# Swapping side chains on a minibinder

The target is a bacterial nucleotidyltransferase domain-containing protein.

Target sequence: MRNAQENLAAEQQRLLKEVRQALLAMGAQLEDAEAVGLCGSLVRPGAWKAHSDVDVFVVVERLGPGGETERLWWNRVREALHAFNRNVTVLVYSRRALEAVSNWYVLRLASEGVLVYDRGGIAQLFGEIRAAAVRAGLVEDEIEGCRFWRRKDLRLGEVFEVKVR

Starting binder sequence: NPIDENISIEEAKELIDAAASEPDLEKAEELLEQIMRVLARMMKRDRRNKFRIQNAFDRAVFALIEVEREIAEQQ

In silico complex, binder last:
């Protein structure tokens, strides 16, 4: 019982190390990104299961047209991680989208993300995002059962803004 | 002009980029919400590509927040 949980935790840590190494092995391909990191159950203590997906995020300076940047990074990351025989999710964000926007996915990344490669100062940006989101009071909305966070009620949040002081 | 429910994920991303560039900000907001509805329904019927569709939905959310920020700044 306890040994099974310890085995999963040990597997989680080993896999985290191996996935980090595989992503870093992409070498020059990483130079097209501001950052590459891990999120989801692989990086959350106690959340790893034997069938868990590997969730990767990529921050780029600009998104190309028509989903070109997302497709490029999907292909690169899936190729880099194919030997692990796991489902891989790749989320691609522009730096500007992170700077201009705080939503549930961005807050999750800023709070839980593990940066594997960071040349763009994204660690500092995540800290700034967490602080701004707390001040801004983002509101949750829903379209067709899909939840997301938006700034539409930012004017309302500005009225109810809580200052640190 | 209703958005075709049968668009591809790539076509949806193109529509998002076009809507994000729309100079009429209220129209841009409306178009992005319409695209998000199409993508949400696409996720329900195409579970194999759910994560790719989710990524497109998130792209639309980021564009929507930027448009709404610009609307607020004009006021």
């Amino acid at each position: 019982m306890r040994n099974a949980q310890e085995n999963l935790a040990a597997e989680q840590q080993r896999l985290l190390k191996e996935v980090r190494q595989a992503l870093l092995a992409m070498g020059a391909q990483l130079e097209d990104a501001e950052a590459v990191g891990l999120c989801g159950s692989l990086v959350r203590p106690g959340a790893w299961k034997a069938h868990s997906d590997v969730d990767v995020f990529v921050v780029v300076e600009r998104l190309g047209p028509g989903g070109e940047t997302e497709r490029l990074w999907w292909n690169r990351v899936r190729e880099a991680l194919h030997a692990f025989n796991r489902n891989v999710t790749v989320l691609v964000y522009s730096r500007r989208a992170l700077e201009a926007v705080s939503n549930w996915y961005v807050l999750r990344l800023a709070s839980e993300g593990v940066l594997v490669y960071d040349r763009g100062g994204i660690a500092q940006l995540f800290g700034e995002i967490r602080a701004a989101a707390v001040r801004a009071g983002l509101v949750e909305d829903e379209i067709e059962g899909c939840r997301f966070w938006r700034r539409k009620d930012l004017r309302l949040g500005e009225v109810f803004e809580v200052k640190v002081r | 002009n209703p958005i075709d429910e049968n668009i591809s994920i790539e076509e949806a991303k193109e529509l998002i980029d076009a809507a994000a560039s729309e100079p009429d900000l209220e129209k841009a907001e409306e178009l992005l919400e319409q695209i998000m509805r199409v993508l949400a329904r696409m996720m329900k019927r195409d579970r194999r590509n759910k994560f790719r569709i989710q990524n497109a939905f998130d792209r639309a959310v980021f564009a929507l927040i930027e448009v709404e920020r610009e609307i607020a700044e004009q006021q």

All structures here are computed, and each outcome is a prediction drawn from the modelled interface rather than a measurement.

## Trial 1

The reference, meaning the best design so far, is initially the starting binder. What does swapping its glutamate 68 to alanine, in helix 3, do?

Prediction: The swap is predicted to destabilize the complex. Glu68 forms a salt bridge with target Arg150, which alanine cannot make. The variant has no reliable pose, so that explanation is an inference.

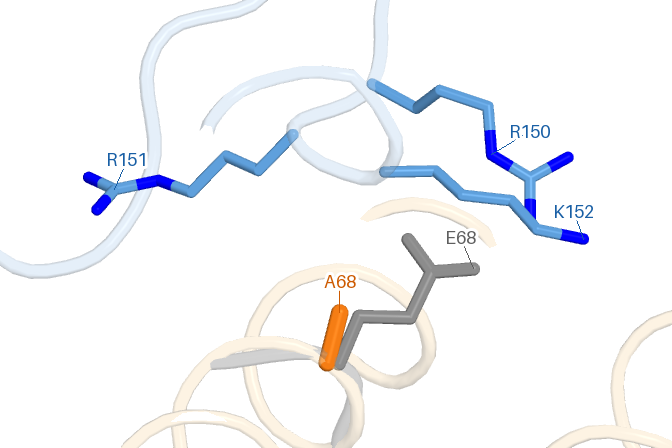
Glutamate 68 to alanine, overlaid near target Arg150, with the old side chain gray, the new one orange and target residues blue. Each close-up shows one of several predicted models, with close polar atoms joined by dashes; the text follows the consensus of the predictions, so the two can differ.

## Trial 2

What about binder glutamate 68 to arginine?

Prediction: A less stable complex is expected. The variant's placement is uncertain, but a positive charge would give up the salt bridge and could repel target Arg150.

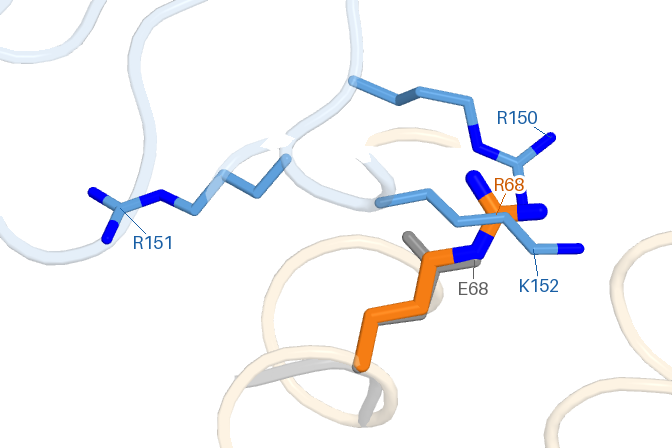
Glutamate 68 to arginine, overlaid near target Arg150 and Arg151.

## Trial 3

How does the binder fare with glutamate 14 to lysine, in helix 1, plus glutamate 68 to lysine?

Prediction: The pair is predicted to destabilize the complex, and no dependable pose emerges. Glu14 has no consistent target contact, so the charge reversal beside target Arg150 is the likelier cause, though it is not isolated.

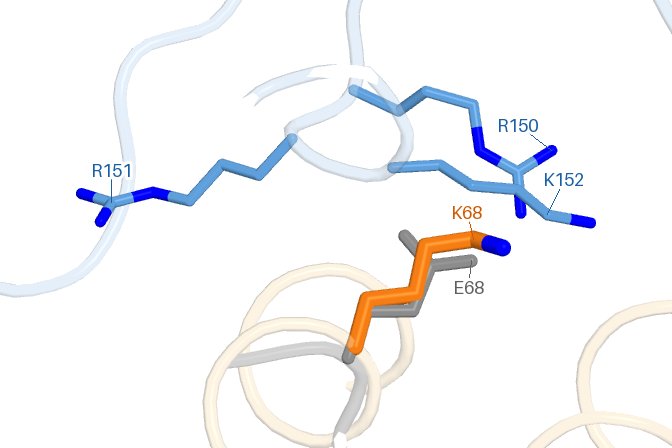
Glutamate 68 to lysine, overlaid near target Arg150 and Lys152.

## Trial 4

What follows from phenylalanine 62 to threonine with glutamate 68 to tryptophan, both in binder helix 3?

Prediction: Destabilization is predicted, leaving the starting binder as the reference. The swaps remove a ring lying against target Tyr93, Ala97 and Val106, along with the charge paired with target Arg150. The new contacts are uncertain, and either loss could matter.

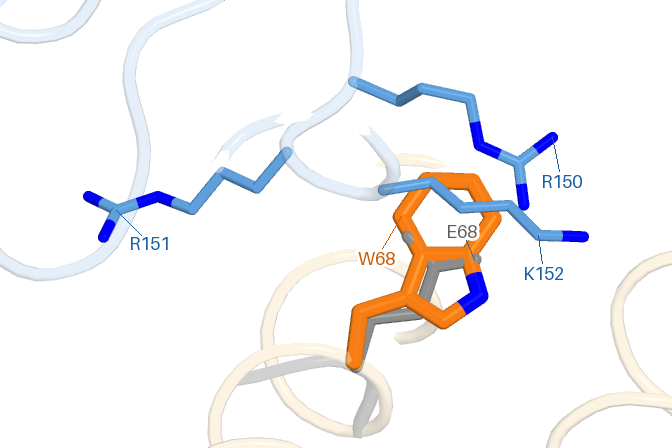
Glutamate 68 to tryptophan, overlaid near target Arg150 and Arg151.

## Trial 5

What if binder helix 3 takes isoleucine 65 to alanine and arginine 69 to lysine?

Prediction: These swaps are predicted to stabilize the complex, and both enter the reference. Ala65 keeps isoleucine's contact with target Arg151 but not Arg150. Lys69 grazes target Arg151, as arginine does, and also Leu154. The binder shifts, bringing its Lys50 against target Asp53 and into a salt bridge with Asp55, and its Gln54 against target Arg108. Reduced bulk may permit this new seating.

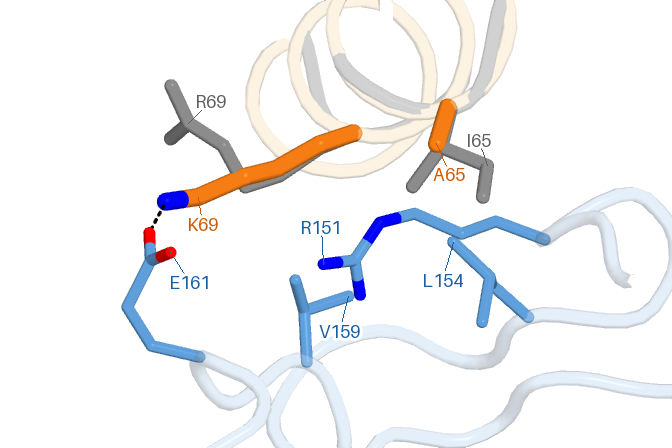
Isoleucine 65 to alanine and arginine 69 to lysine near target Arg151 and Leu154, with the old binder overlaid on the new pose.

## Trial 6

How does valine 61 to alanine, in binder helix 3, affect the complex?

Prediction: It is predicted to stabilize the complex greatly and is carried forward. Both side chains rest against target Phe148, while binder Ala40 loses contact with target Cys146. The contacts do not explain so large a gain; perhaps a methyl group fits more comfortably, and alanine generally suits helices better than valine.

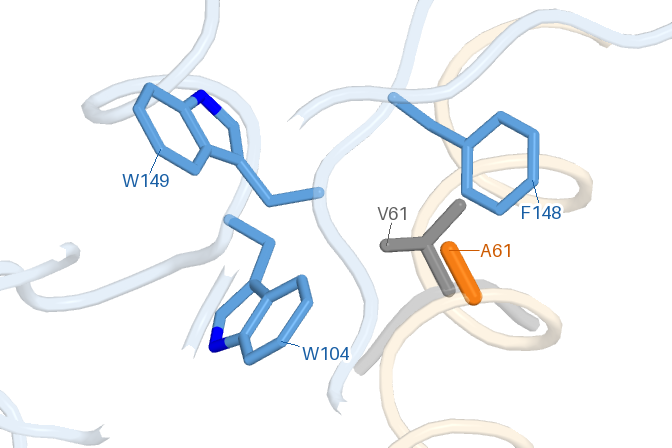
Valine 61 to alanine beside target Trp104 and Phe148.

## Trial 7

What is the effect of aspartate 58 to glutamine, in binder helix 3?

Prediction: Strong destabilization is expected. In the reference, Asp58 touches target Trp104 and forms a salt bridge with target Arg108. Glutamine is longer and neutral, so it probably forfeits that pairing, although the variant cannot be placed reliably.

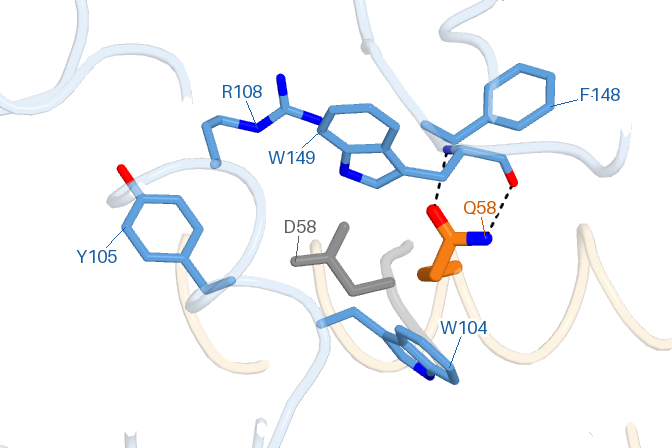
Aspartate 58 to glutamine beside target Trp104 and Arg108.

## Trial 8

What happens with binder methionine 36 to tryptophan, in helix 2, and lysine 69 to aspartate?

Prediction: Together they are predicted to destabilize the complex severely, with no trustworthy pose. Met36 nestles against target Ile143 and Phe148, where tryptophan may be too large. Aspartate could attract target Arg151 but lacks the long chain that Lys69 lays against it. Neither swap can be blamed individually.

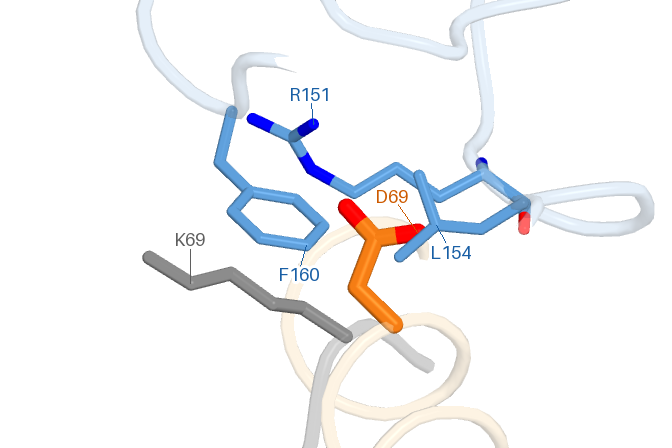
Lysine 69 to aspartate, overlaid near target Arg151 and Phe160.

## Trial 9

How do aspartate 58 to asparagine and glutamate 73 to arginine, in binder helix 3, compare with the reference?

Prediction: The modelled complex is destabilized. Asn58 loses the salt bridge to target Arg108 and only brushes Trp104 and Tyr105. Position 73, previously without a steady partner, grazes target Val159. Binder Ala40 and Leu64 gain contacts with target Cys146 and Phe148, but binder Gln54 leaves Arg108, and binder Lys69 nears the like charge of target Arg151. Since asparagine resembles aspartate in size, the missing charge is a plausible cause.

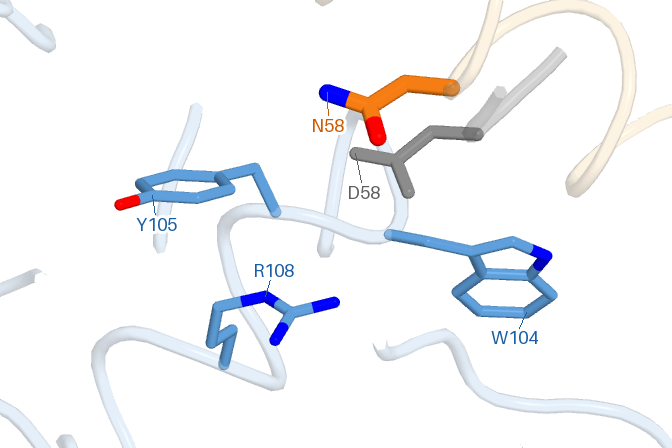
Aspartate 58 to asparagine beside target Trp104, Tyr105 and Arg108.

## Trial 10

What does phenylalanine 51 to histidine do in binder helix 3?

Prediction: Computed stability is essentially unchanged, so the reference stays. His51 retains contact with target Asp55 and Thr89 and adds a hydrogen bond to Asp55, but loses target Leu91. The polar gain may offset the hydrophobic loss.

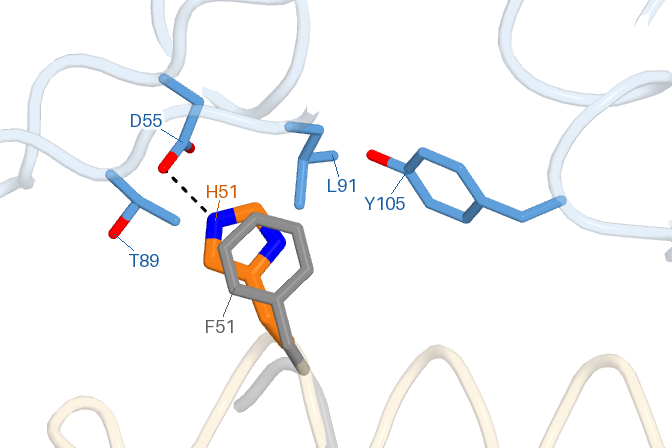
Phenylalanine 51 to histidine beside target Asp55, Thr89 and Leu91.

## Trial 11

What if methionine 43 to tyrosine, in binder helix 2, accompanies phenylalanine 51 to histidine?

Prediction: The combination is predicted to stabilize the complex and becomes the reference. Whereas Met43 hardly reaches target Cys146, Tyr43 lies against target Arg44 and hydrogen bonds to it and to the backbone of Ser41. His51 touches target Thr89, Leu91 and Tyr105. Binder Asp58 adds packing against target Arg108, while binder Lys50 loses its salt bridge. Histidine alone makes little difference, which points to tyrosine's ring and hydroxyl, possibly in cooperation with His51.

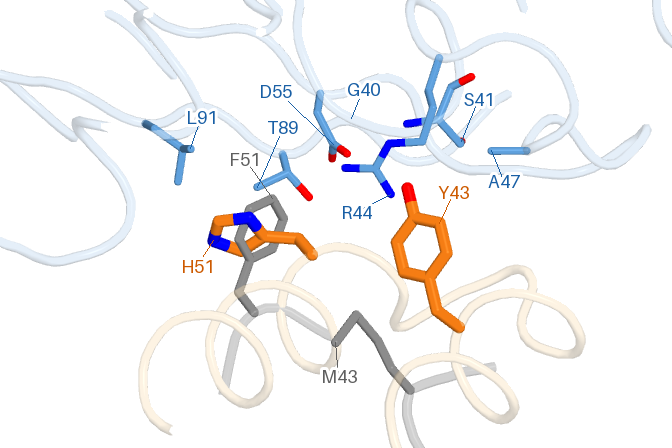
Methionine 43 to tyrosine and phenylalanine 51 to histidine, with target Ser41, Arg44 and Thr89.

## Trial 12

How does binder helix 3 respond to phenylalanine 57 to tryptophan plus aspartate 58 to glutamate?

Prediction: The complex is expected to be far less stable, and its arrangement is uncertain. Phe57 fits against target Cys146 and Phe148, and Asp58 pairs with target Arg108. Both swaps preserve chemical character while adding size, suggesting that at least one site has little spare room.

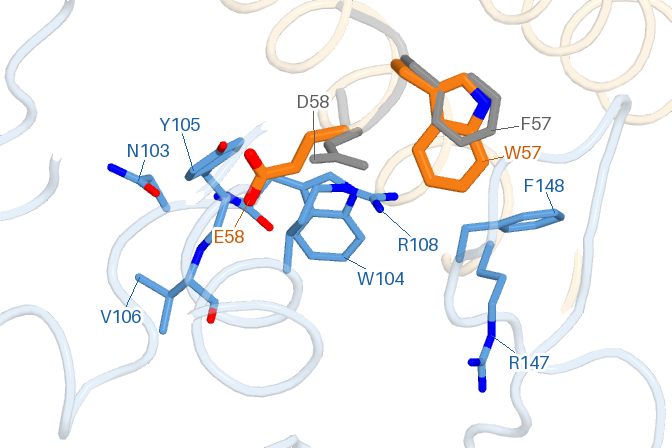
Phenylalanine 57 to tryptophan and aspartate 58 to glutamate, overlaid near target Arg108 and Phe148.

## Trial 13

What comes of binder phenylalanine 62 to glutamate?

Prediction: This swap is predicted to stabilize the complex and joins the reference. In the current pose, both old and new side chains touch target Trp104, so the contacts offer no clear explanation. The position evidently does not require a ring in this model.

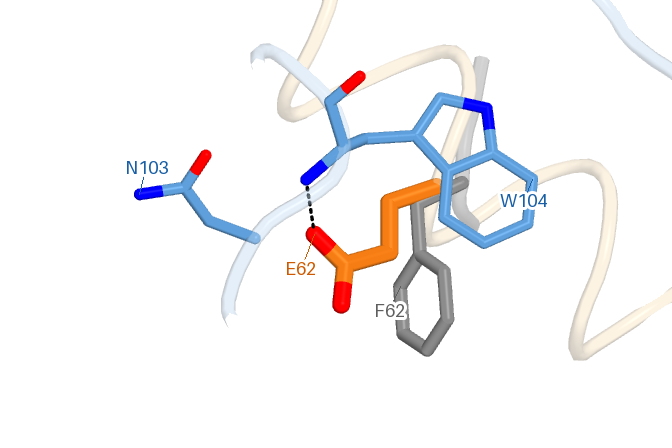
Phenylalanine 62 to glutamate beside target Asn103 and Trp104.

## Trial 14

What about asparagine 55 to methionine and alanine 72 to leucine, in binder helix 3?

Prediction: Stabilization is predicted, and both swaps are kept. Neither original residue has a steady target contact. Met55 now reaches target Leu91 and Tyr105, Leu72 meets target Asp153 and Leu154, and binder His51 gains a hydrogen bond to target Thr89. Added hydrophobic packing probably helps, though each swap's share is unknown.

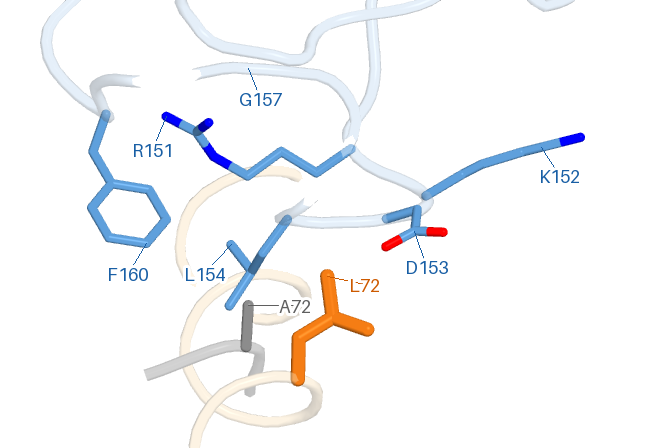
Alanine 72 to leucine beside target Asp153 and Leu154.

## Trial 15

How does binder methionine 55 to tryptophan fare?

Prediction: Modelled stability stays about level, and Met55 remains. Tryptophan keeps target Tyr105 but trades Leu91 for Asn103, while binder Asp58 loses target Trp104. The extra bulk seems merely to redistribute contacts.

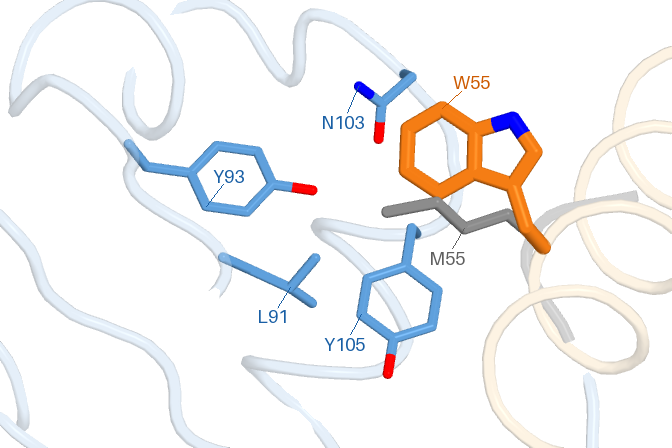
Methionine 55 to tryptophan beside target Leu91, Asn103 and Tyr105.

## Trial 16

What results from binder arginine 37 to glutamine, in helix 2, with leucine 72 to isoleucine?

Prediction: Little change in stability is expected, and neither swap is retained. Gln37 touches target Ile143 and Glu144 just as arginine does, suggesting that the charge is dispensable. Ile72 holds target Leu154 but loses Asp153, and binder Met55 loses target Leu91, at no evident net cost.

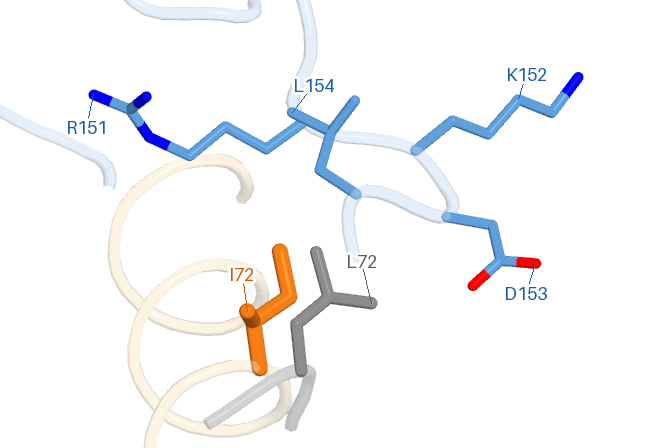
Leucine 72 to isoleucine beside target Asp153 and Leu154.

## Trial 17

What if the binder takes arginine 37 to valine and alanine 61 to isoleucine?

Prediction: The pair is predicted to destabilize the complex sharply. Val37 keeps contact with target Ile143 and Glu144, and Ile61 touches target Trp104 as well as Phe148. However, the binder shifts: its Lys44 loses hydrogen bonds to target Lys49 and Glu144, and its Met55 leaves target Leu91. Crowding at position 61 would agree with trial 6, but Val37 may contribute.

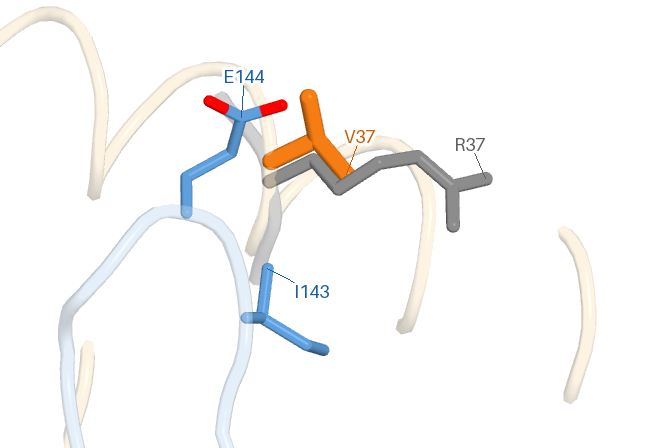
Arginine 37 to valine beside target Ile143 and Glu144.

## Trial 18

What does lysine 44 to methionine do in binder helix 2?

Prediction: The complex is predicted to be about as stable, so Lys44 stays. Methionine preserves the backbone hydrogen bond to target Lys49 but loses the salt bridge, hydrogen bond and packing with target Glu144. The contacts do not explain why this costs so little.

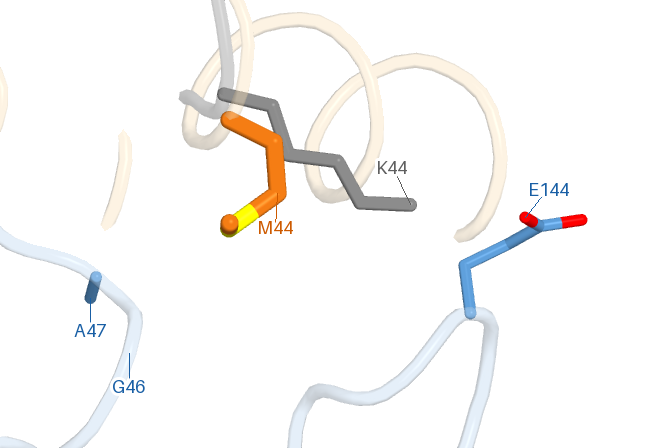
Lysine 44 to methionine beside target Ala47 and Glu144.

## What the predictions favor

The best design comes from trial 14 and also carries the swaps from trials 5, 6, 11 and 13. Its interface is modelled with confidence, and its complex is predicted to be far more stable than the starting one.

Final binder sequence: NPIDENISIEEAKELIDAAASEPDLEKAEELLEQIMRVLARMYKRDRRNKHRIQMAFDRAAEALAEVEKEILEQQ

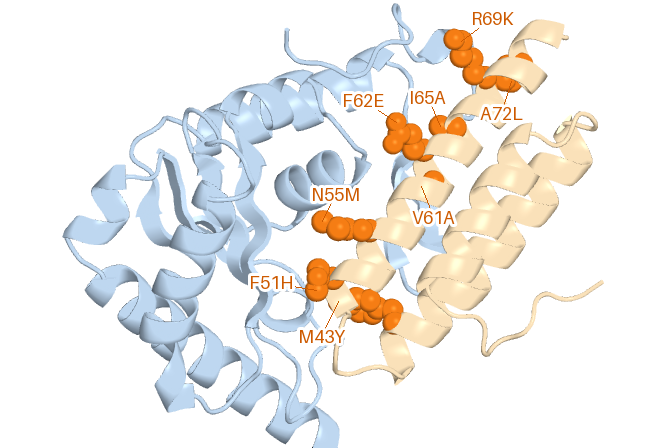
The final complex, with the target pale blue, the binder pale orange and changed side chains as orange spheres.

The predictions favor acidic binder residues facing target arginines: Asp58 opposite Arg108, and Glu68 opposite Arg150. Around target Phe148, they favor a small Ala61 beside the binder's hydrophobic Met36 and Phe57. Binder Tyr43, alongside His51, supplies hydrogen bonds to target Ser41 and Arg44, and glutamate is preferred to phenylalanine at binder position 62.

Other binder preferences are supported only as pairs: the trimmed Ala65 with Lys69 near target Arg151, and the hydrophobic Met55 with Leu72, which reach target Leu91 and Leu154 respectively. Binder positions 37 and 44 appear to tolerate losing their charge.

The predictions argue against neutralizing Asp58, and against removing or reversing the charge of Glu68. They also discourage bulk at position 61 and, less certainly because the swaps come in pairs, at positions 36, 57 and 58.